A nanobody against a PaaX family regulator from Sulfolobus islandicus

Our target was this PaaX family transcriptional regulator sequence: MSKPLGEPKGLVEKCWNLSEVEQAYRAFLEKWNGVLEKVSSLKSNEAFVTRILLVHEYRKFLNIDSDLPEDLLPPNWIGYTAYDLFMKLREELTPKANEFFYKVYEP

We began with this 126-residue nanobody, numbered sequentially along its chain rather than by an antibody scheme: QVQLQESGGGLVAAGGSLRLSCAASGNISSIAIMGWYRQAPGKERELVASINRRGGAYYADSVKGRFTISRDNAKNTVYLAMASLKPEDTAVYYCAASRRYFYPSPGVSEDEYDYWGQGTQVTVSS

The two are predicted to dock like this:
């Protein structure tokens, strides 16, 4: 037996730092809840840029979530809350963002 | 603008049960989370329980296992089922709602909640 591999426990600990992931989600929630409060007052160009930024920042979590074992997540996993906020913001931003896009793109 | 109306408070003997109700009206689609706070005489208001639109619930340690929060989306109503009541549960219970998406925890400020009901008295006698 030339190479016994490490225990699965050690590999899981290296891959799953839930506290750091939670902190990143908390920062996302704080910033984007602030934006949600003001979304109705955004101009169409501001909504266009804001939707781009929202999608850019949220996509950073996609690799993190795909690596997390679902059975280790608490029932109220903070990532679910972040997803709900993301979807709400996209819904609220999209009409104004599309209004700007059609004005600029269609002569 | 959201209006919240509590009901179901009253006088109950220790060990008894009550169910509080909070009906929401107005721009209810803007509500991300609802919860219950309580304030006993001479004490600061404290979070008791909260529930998000997915049904995910949070409970303060002092009420875990005795209180259950639930929601009826068809009626836009949140309930607090209180069992095994103790004299220390005596307080005015307030319904609160937030437009913000947050993960409830012991450190969540009352400032995170945008709308408040008028309160309903719960009195637990020994």

The site was mostly helical, with the target's Asn76 in an adjoining loop. From the binder's CDR2, Arg54 lay against the target's Tyr80 and formed a salt bridge with Asp84. From CDR3, Arg100 reached the target's Asn33 and Glu37, Tyr101 sat among Asn33, Leu36, Asp84, Leu85 and Lys88, and Tyr103 rested on Ile78.

All the structures and binding effects here came from computation, not measurement. At each step, a script altered the binder's best design so far, the incumbent, and the variant was compared with it.

We opened with tyrosine 101 to phenylalanine, a predicted loss for binding. The tyrosine had made a backbone hydrogen bond with the target's Asn33 and nestled against Leu36, Asp84, Leu85 and Lys88. The variant could not be placed reliably. Only a hydroxyl had gone, so I infer that a polar tip suited this partly greasy, partly charged patch.

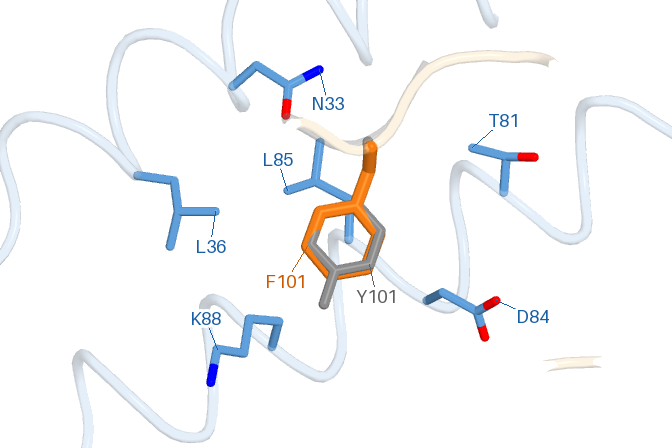
Tyrosine 101 to phenylalanine near the target's Asn33, Leu36, Asp84, Leu85 and Lys88, with the old side chain gray, the new one orange and target residues blue. In every panel, a dashed line is a polar contact in that particular model; some don't hold up in repeat predictions, and the text doesn't count them.

Introducing serine 29 to aspartate, in CDR1, with phenylalanine 102 to tyrosine, in CDR3, sharply lowered predicted binding. The serine had only grazed the target's Lys88, and the phenylalanine Asn33 and Thr81. An aspartate near a lysine might sound attractive, but no dependable pose emerged, and the blame could not be divided.

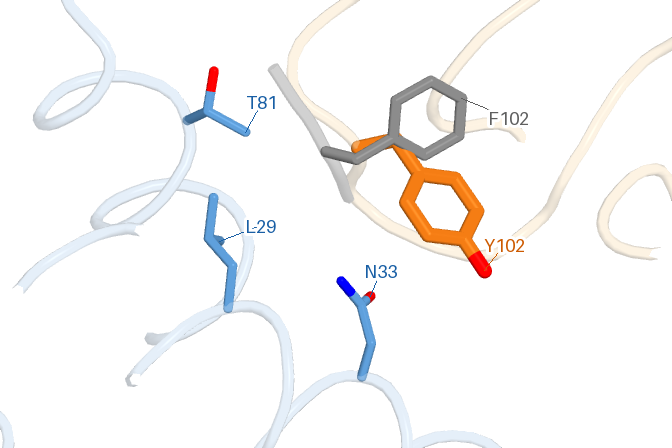
Phenylalanine 102 to tyrosine beside the target's Leu29, Asn33 and Thr81.

The phenylalanine 102 to lysine mutant was expected to bind far less avidly than the incumbent. The ring's light contact with the target's Asn33 and Thr81 gave way to an uncertain placement. This change came alone, suggesting that even a position with little direct contact could need a nonpolar side chain.

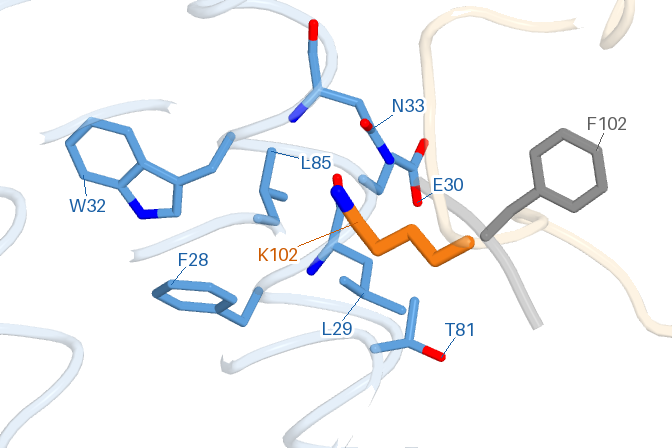
Phenylalanine 102 to lysine, laid onto the earlier pose, near the target's Leu29, Trp32, Asn33 and Thr81.

Next, arginine 100 to leucine with tyrosine 101 to histidine made the binder much worse in the prediction. Leucine could not reproduce the arginine's salt bridge with the target's Glu37, and histidine offered a smaller ring to Leu36 and Leu85. Either might have mattered, and the new contacts could not be resolved.

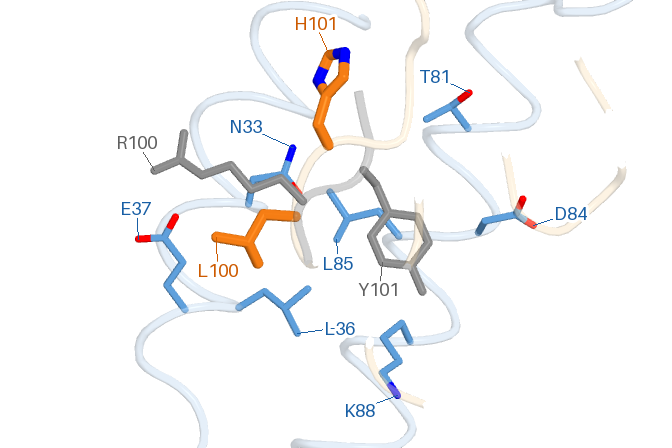
Arginine 100 to leucine and tyrosine 101 to histidine, overlaid on the earlier pose, near the target's Asn33, Leu36, Glu37 and Leu85.

Once arginine 100 to serine was introduced, again with tyrosine 101 to histidine, the binder was predicted to be far weaker. Serine was polar, but short and uncharged, a poor substitute opposite the target's Glu37. The pose was again unreliable. Since both variants shared the histidine, neither told us the arginine's separate worth.

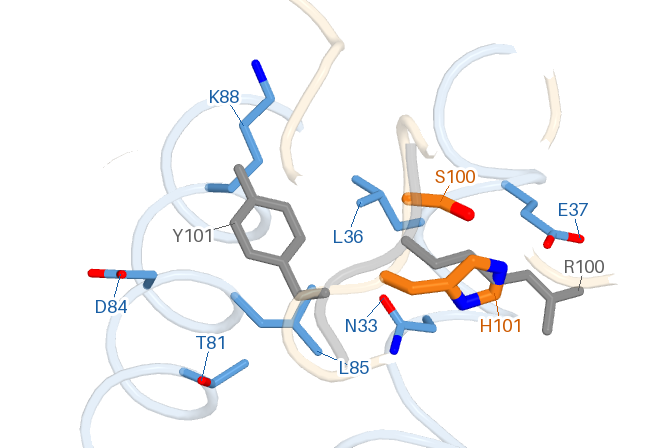
Arginine 100 to serine and tyrosine 101 to histidine, overlaid on the earlier pose, near the target's Asn33, Leu36, Glu37 and Leu85.

The model suggested that alanine 57 to leucine, in CDR2, left affinity lower than before. The alanine had just brushed the target's Asn76, and the leucine variant had no trustworthy placement. Perhaps a branched side chain was awkward beside that loop.

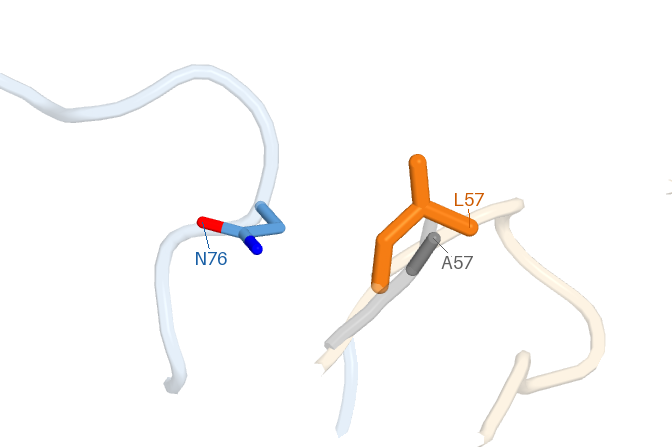
Alanine 57 to leucine beside the target's Asn76.

At the same position, alanine 57 to threonine was a computed loss for binding. The glancing contact with the target's Asn76 became a backbone hydrogen bond, so the contacts did not explain the result. Threonine is also branched, but I offer that only as a possible connection.

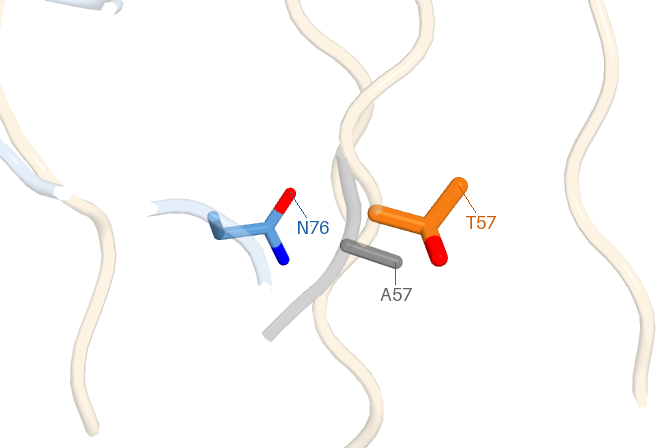
Alanine 57 to threonine beside the target's Asn76.

Introducing tyrosine 101 to leucine with tyrosine 103 to leucine greatly lowered modelled binding. The first ring had lain against the target's Leu36 and Leu85, the second against Ile78, and the variant found no convincing pose. Leucine kept the hydrophobic character but lacked the flat face and hydroxyl. The cost at position 103 alone remained unknown.

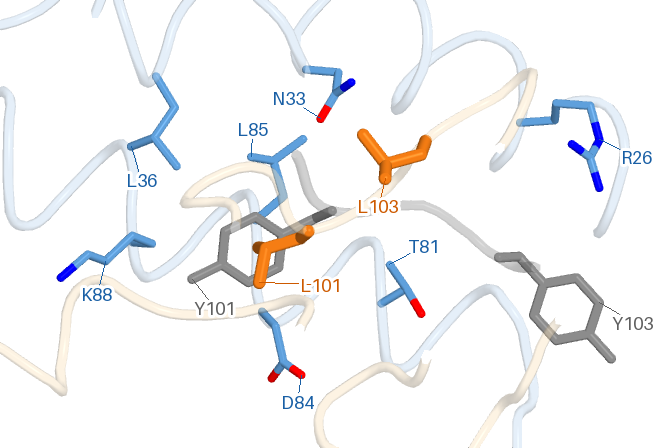
Tyrosine 101 to leucine and tyrosine 103 to leucine, with the target's Arg26, Asn33, Leu36 and Leu85.

Further along CDR3, the mutant with proline 104 to leucine and serine 105 to lysine was expected to bind more avidly than the incumbent. Neither original residue had held a lasting contact. Now Leu104 made a backbone hydrogen bond with the target's Asn76, and the binder's Tyr103 also leaned on the target's Arg26, although Lys105 sat near that same positive charge. Removing the proline may have let the loop settle differently, but neither change was isolated. Both were carried forward.

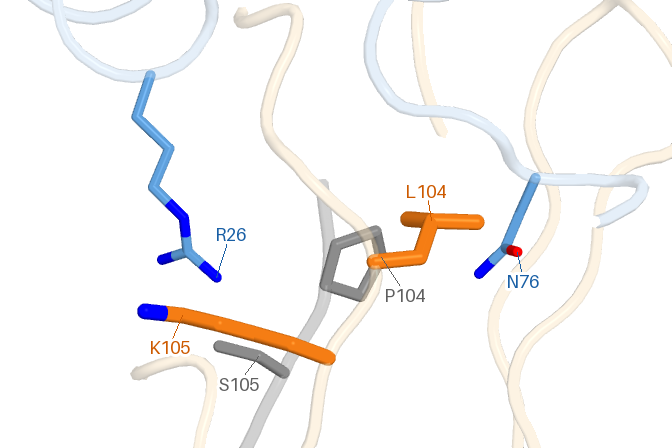
Proline 104 to leucine and serine 105 to lysine near the target's Arg26 and Asn76.

Then glycine 107 to proline made the binder much worse, by prediction. The glycine had no persistent contact with the target, yet the variant could not be positioned with any certainty. Glycine allows backbone angles that proline forbids, so the likely explanation lay in the shape of CDR3.

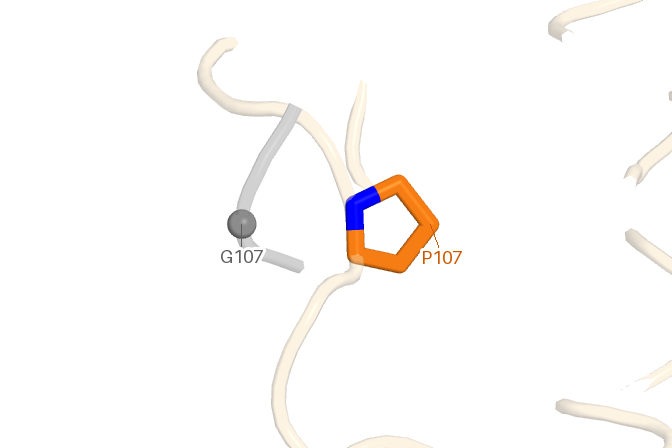
Glycine 107 to proline, laid onto the earlier pose, with no target residue close enough to draw.

Once alanine 57 to lysine and phenylalanine 102 to isoleucine were introduced, the binder became tighter in the model. Lys57 made a backbone hydrogen bond with the target's Asn76, while the binder's Leu104 lost its own. The phenylalanine had skimmed the target's Leu29, Asn33 and Thr81, whereas isoleucine skimmed only Thr81. A compact nonpolar side chain may have fitted more easily, though the contacts gave no clear explanation. This pair joined the incumbent.

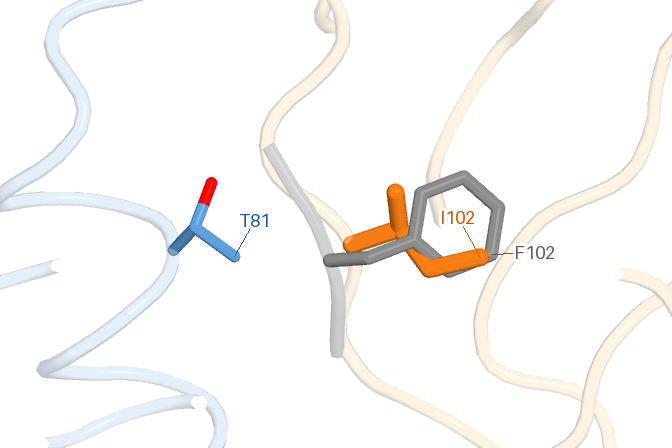
Phenylalanine 102 to isoleucine beside the target's Thr81.

The model suggested that glycine 56 to threonine, in CDR2, with isoleucine 102 to methionine left affinity lower than before. Thr56 pressed on the target's Asn76, which the glycine had hardly reached, and the binder's Tyr103 gained a hydrogen bond to it. Methionine kept the faint contact with the target's Thr81. The added contacts did not account for the loss, and neither change could be singled out.

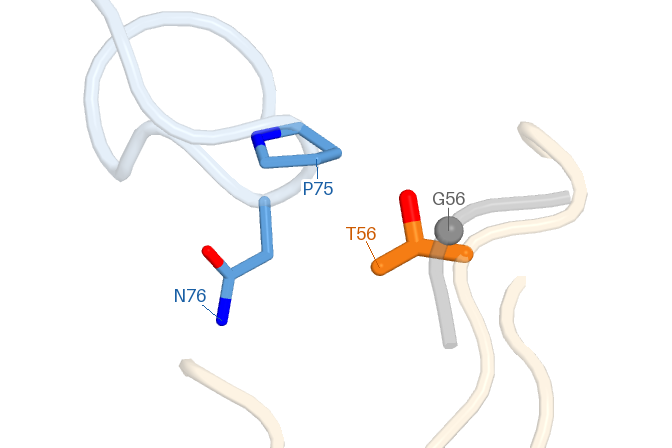
Glycine 56 to threonine near the target's Pro75 and Asn76.

Back in CDR3, tyrosine 101 to arginine was a large predicted loss for binding. In principle arginine could have paired with the target's Asp84, but it also brought positive charge toward Lys88 and offered no aromatic ring to Leu36 and Leu85. No reliable pose resulted. Taken with the earlier replacements, this suggested that the patch favored both the ring and its hydroxyl.

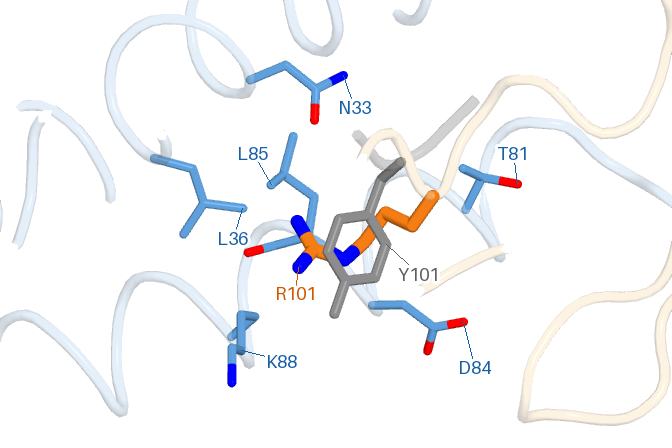
Tyrosine 101 to arginine, laid onto the earlier pose, among the target's Leu36, Asp84, Leu85 and Lys88.

Introducing proline 106 to glutamate raised predicted binding. The proline had made no regular contact, whereas the glutamate formed a salt bridge with the target's Arg26, and the binder's Tyr103 gained contact with the target's Glu22. The new carboxylate was also near Glu22, but the salt bridge, perhaps helped by a freer backbone, apparently outweighed that repulsion. The change was kept.

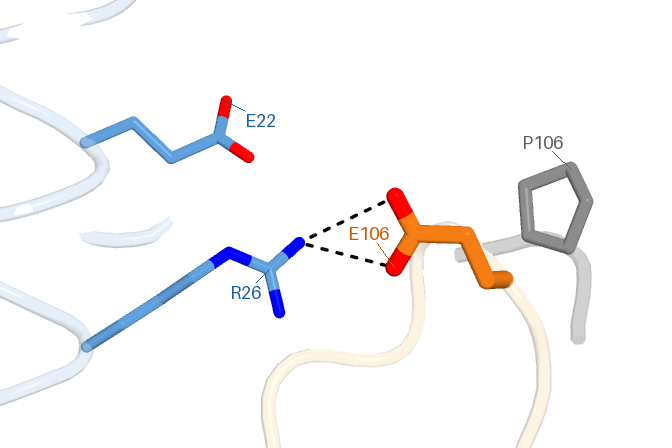
Proline 106 to glutamate near the target's Glu22 and Arg26.

The mutant with lysine 57 to alanine and tyrosine 113 to phenylalanine was expected to bind about as the incumbent did. By now Lys57 had no sustained contact, and alanine merely brushed the target's Asn76. Neither ring at position 113, in CDR3, engaged the target. This hinted that the lysine was dispensable and that Ile102 had mattered more in their earlier pairing. The incumbent stayed.

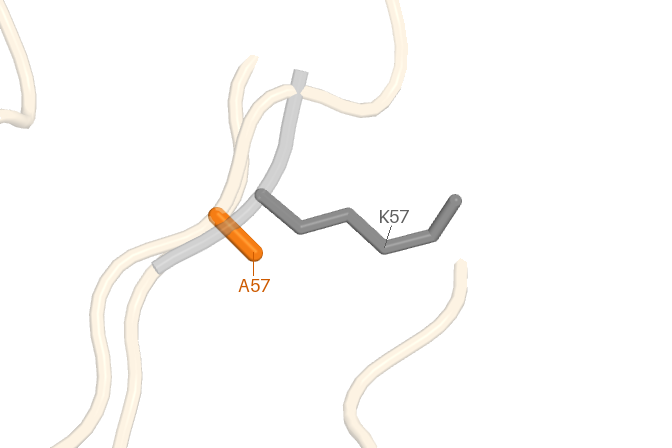
Lysine 57 to alanine, with no target residue near enough to draw.

Together, arginine 54 to lysine and arginine 100 to tyrosine made the binder far worse in the computation. Lys54 kept the salt bridge with the target's Asp84 but lost the contact with Tyr80. Tyr100 lay against the target's Asn33 and Glu37, with a hydrogen bond to Glu37 replacing the salt bridge. Arginine's broad, charged end plausibly served at both places, though their shares were not separated.

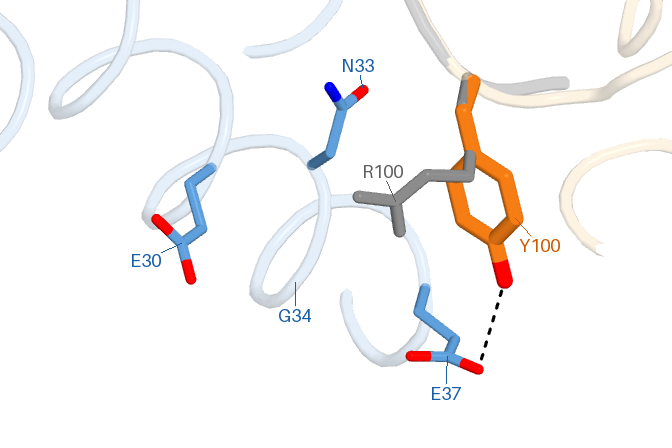
Arginine 100 to tyrosine near the target's Glu30, Asn33 and Glu37.

Once isoleucine 102 to phenylalanine and lysine 105 to glutamate were introduced, the binder was predicted to be much weaker. Position 102 still only grazed the target's Thr81. In the incumbent, Lys105 had come to form a salt bridge with the target's Glu22, whereas Glu105 lay against Asn76 and hydrogen-bonded to it. The binder's Tyr103 and Glu106 also lost their closeness to Glu22. Charge reversal probably pushed the loop away, but the restored phenylalanine may have contributed.

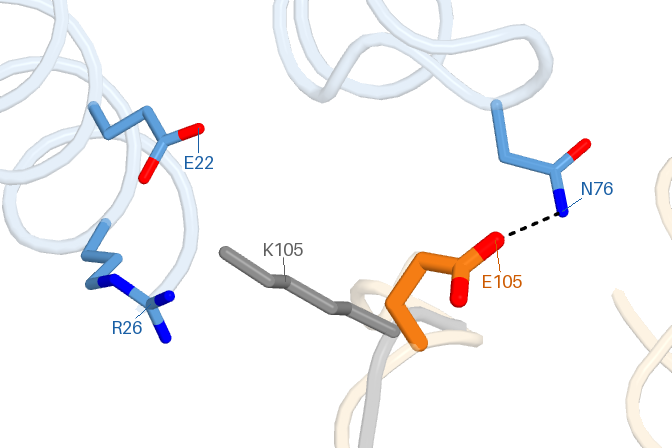
Lysine 105 to glutamate near the target's Glu22, Arg26 and Asn76.

The best design overall therefore carried Lys57, Ile102, Leu104, Lys105 and Glu106. It was predicted to bind far better than the start, with a confidently modelled interface.

Its sequence was: QVQLQESGGGLVAAGGSLRLSCAASGNISSIAIMGWYRQAPGKERELVASINRRGGKYYADSVKGRFTISRDNAKNTVYLAMASLKPEDTAVYYCAASRRYIYLKEGVSEDEYDYWGQGTQVTVSS

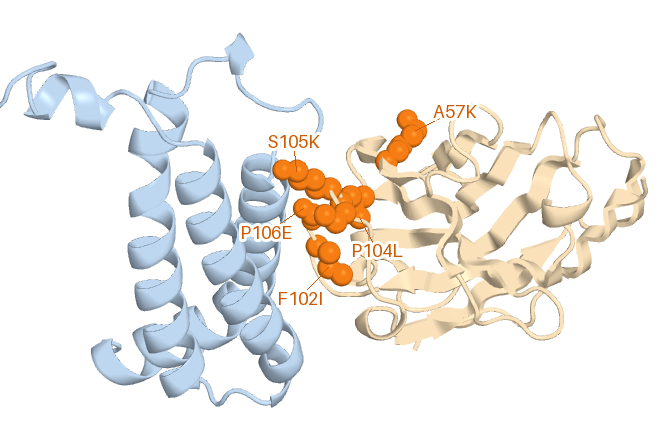
The whole final complex, with the target pale blue, the binder pale orange and side chains that differ from the start as orange spheres.

So what did this target want? The predictions favored keeping the binder's Tyr101 against the target's Leu36, Asp84, Leu85 and Lys88, with its backbone hydrogen bond to Asn33. They favored arginines at binder positions 54 and 100, facing the target's Asp84 and Glu37, and Tyr103 across the target's Glu22, Arg26 and Ile78, although those positions were only changed in pairs. The binder's Ser29 added a backbone hydrogen bond with the target's Lys88.

Beside that core, the predictions favored complementary charges: the binder's Lys105 opposite the target's Glu22, and its Glu106 opposite the target's Arg26. They leaned toward a compact nonpolar residue at binder position 102, leucine at 104 in company with Lys105, and glycine at 107.

They disfavored every tested replacement of the binder's Tyr101, lysine at 102, proline at 107, leucine or threonine at 57, and probably a negative charge at 105. Extra contact with the target's Asn76 appeared in both stronger and weaker predicted binders, so on its own it was no reason to keep a change.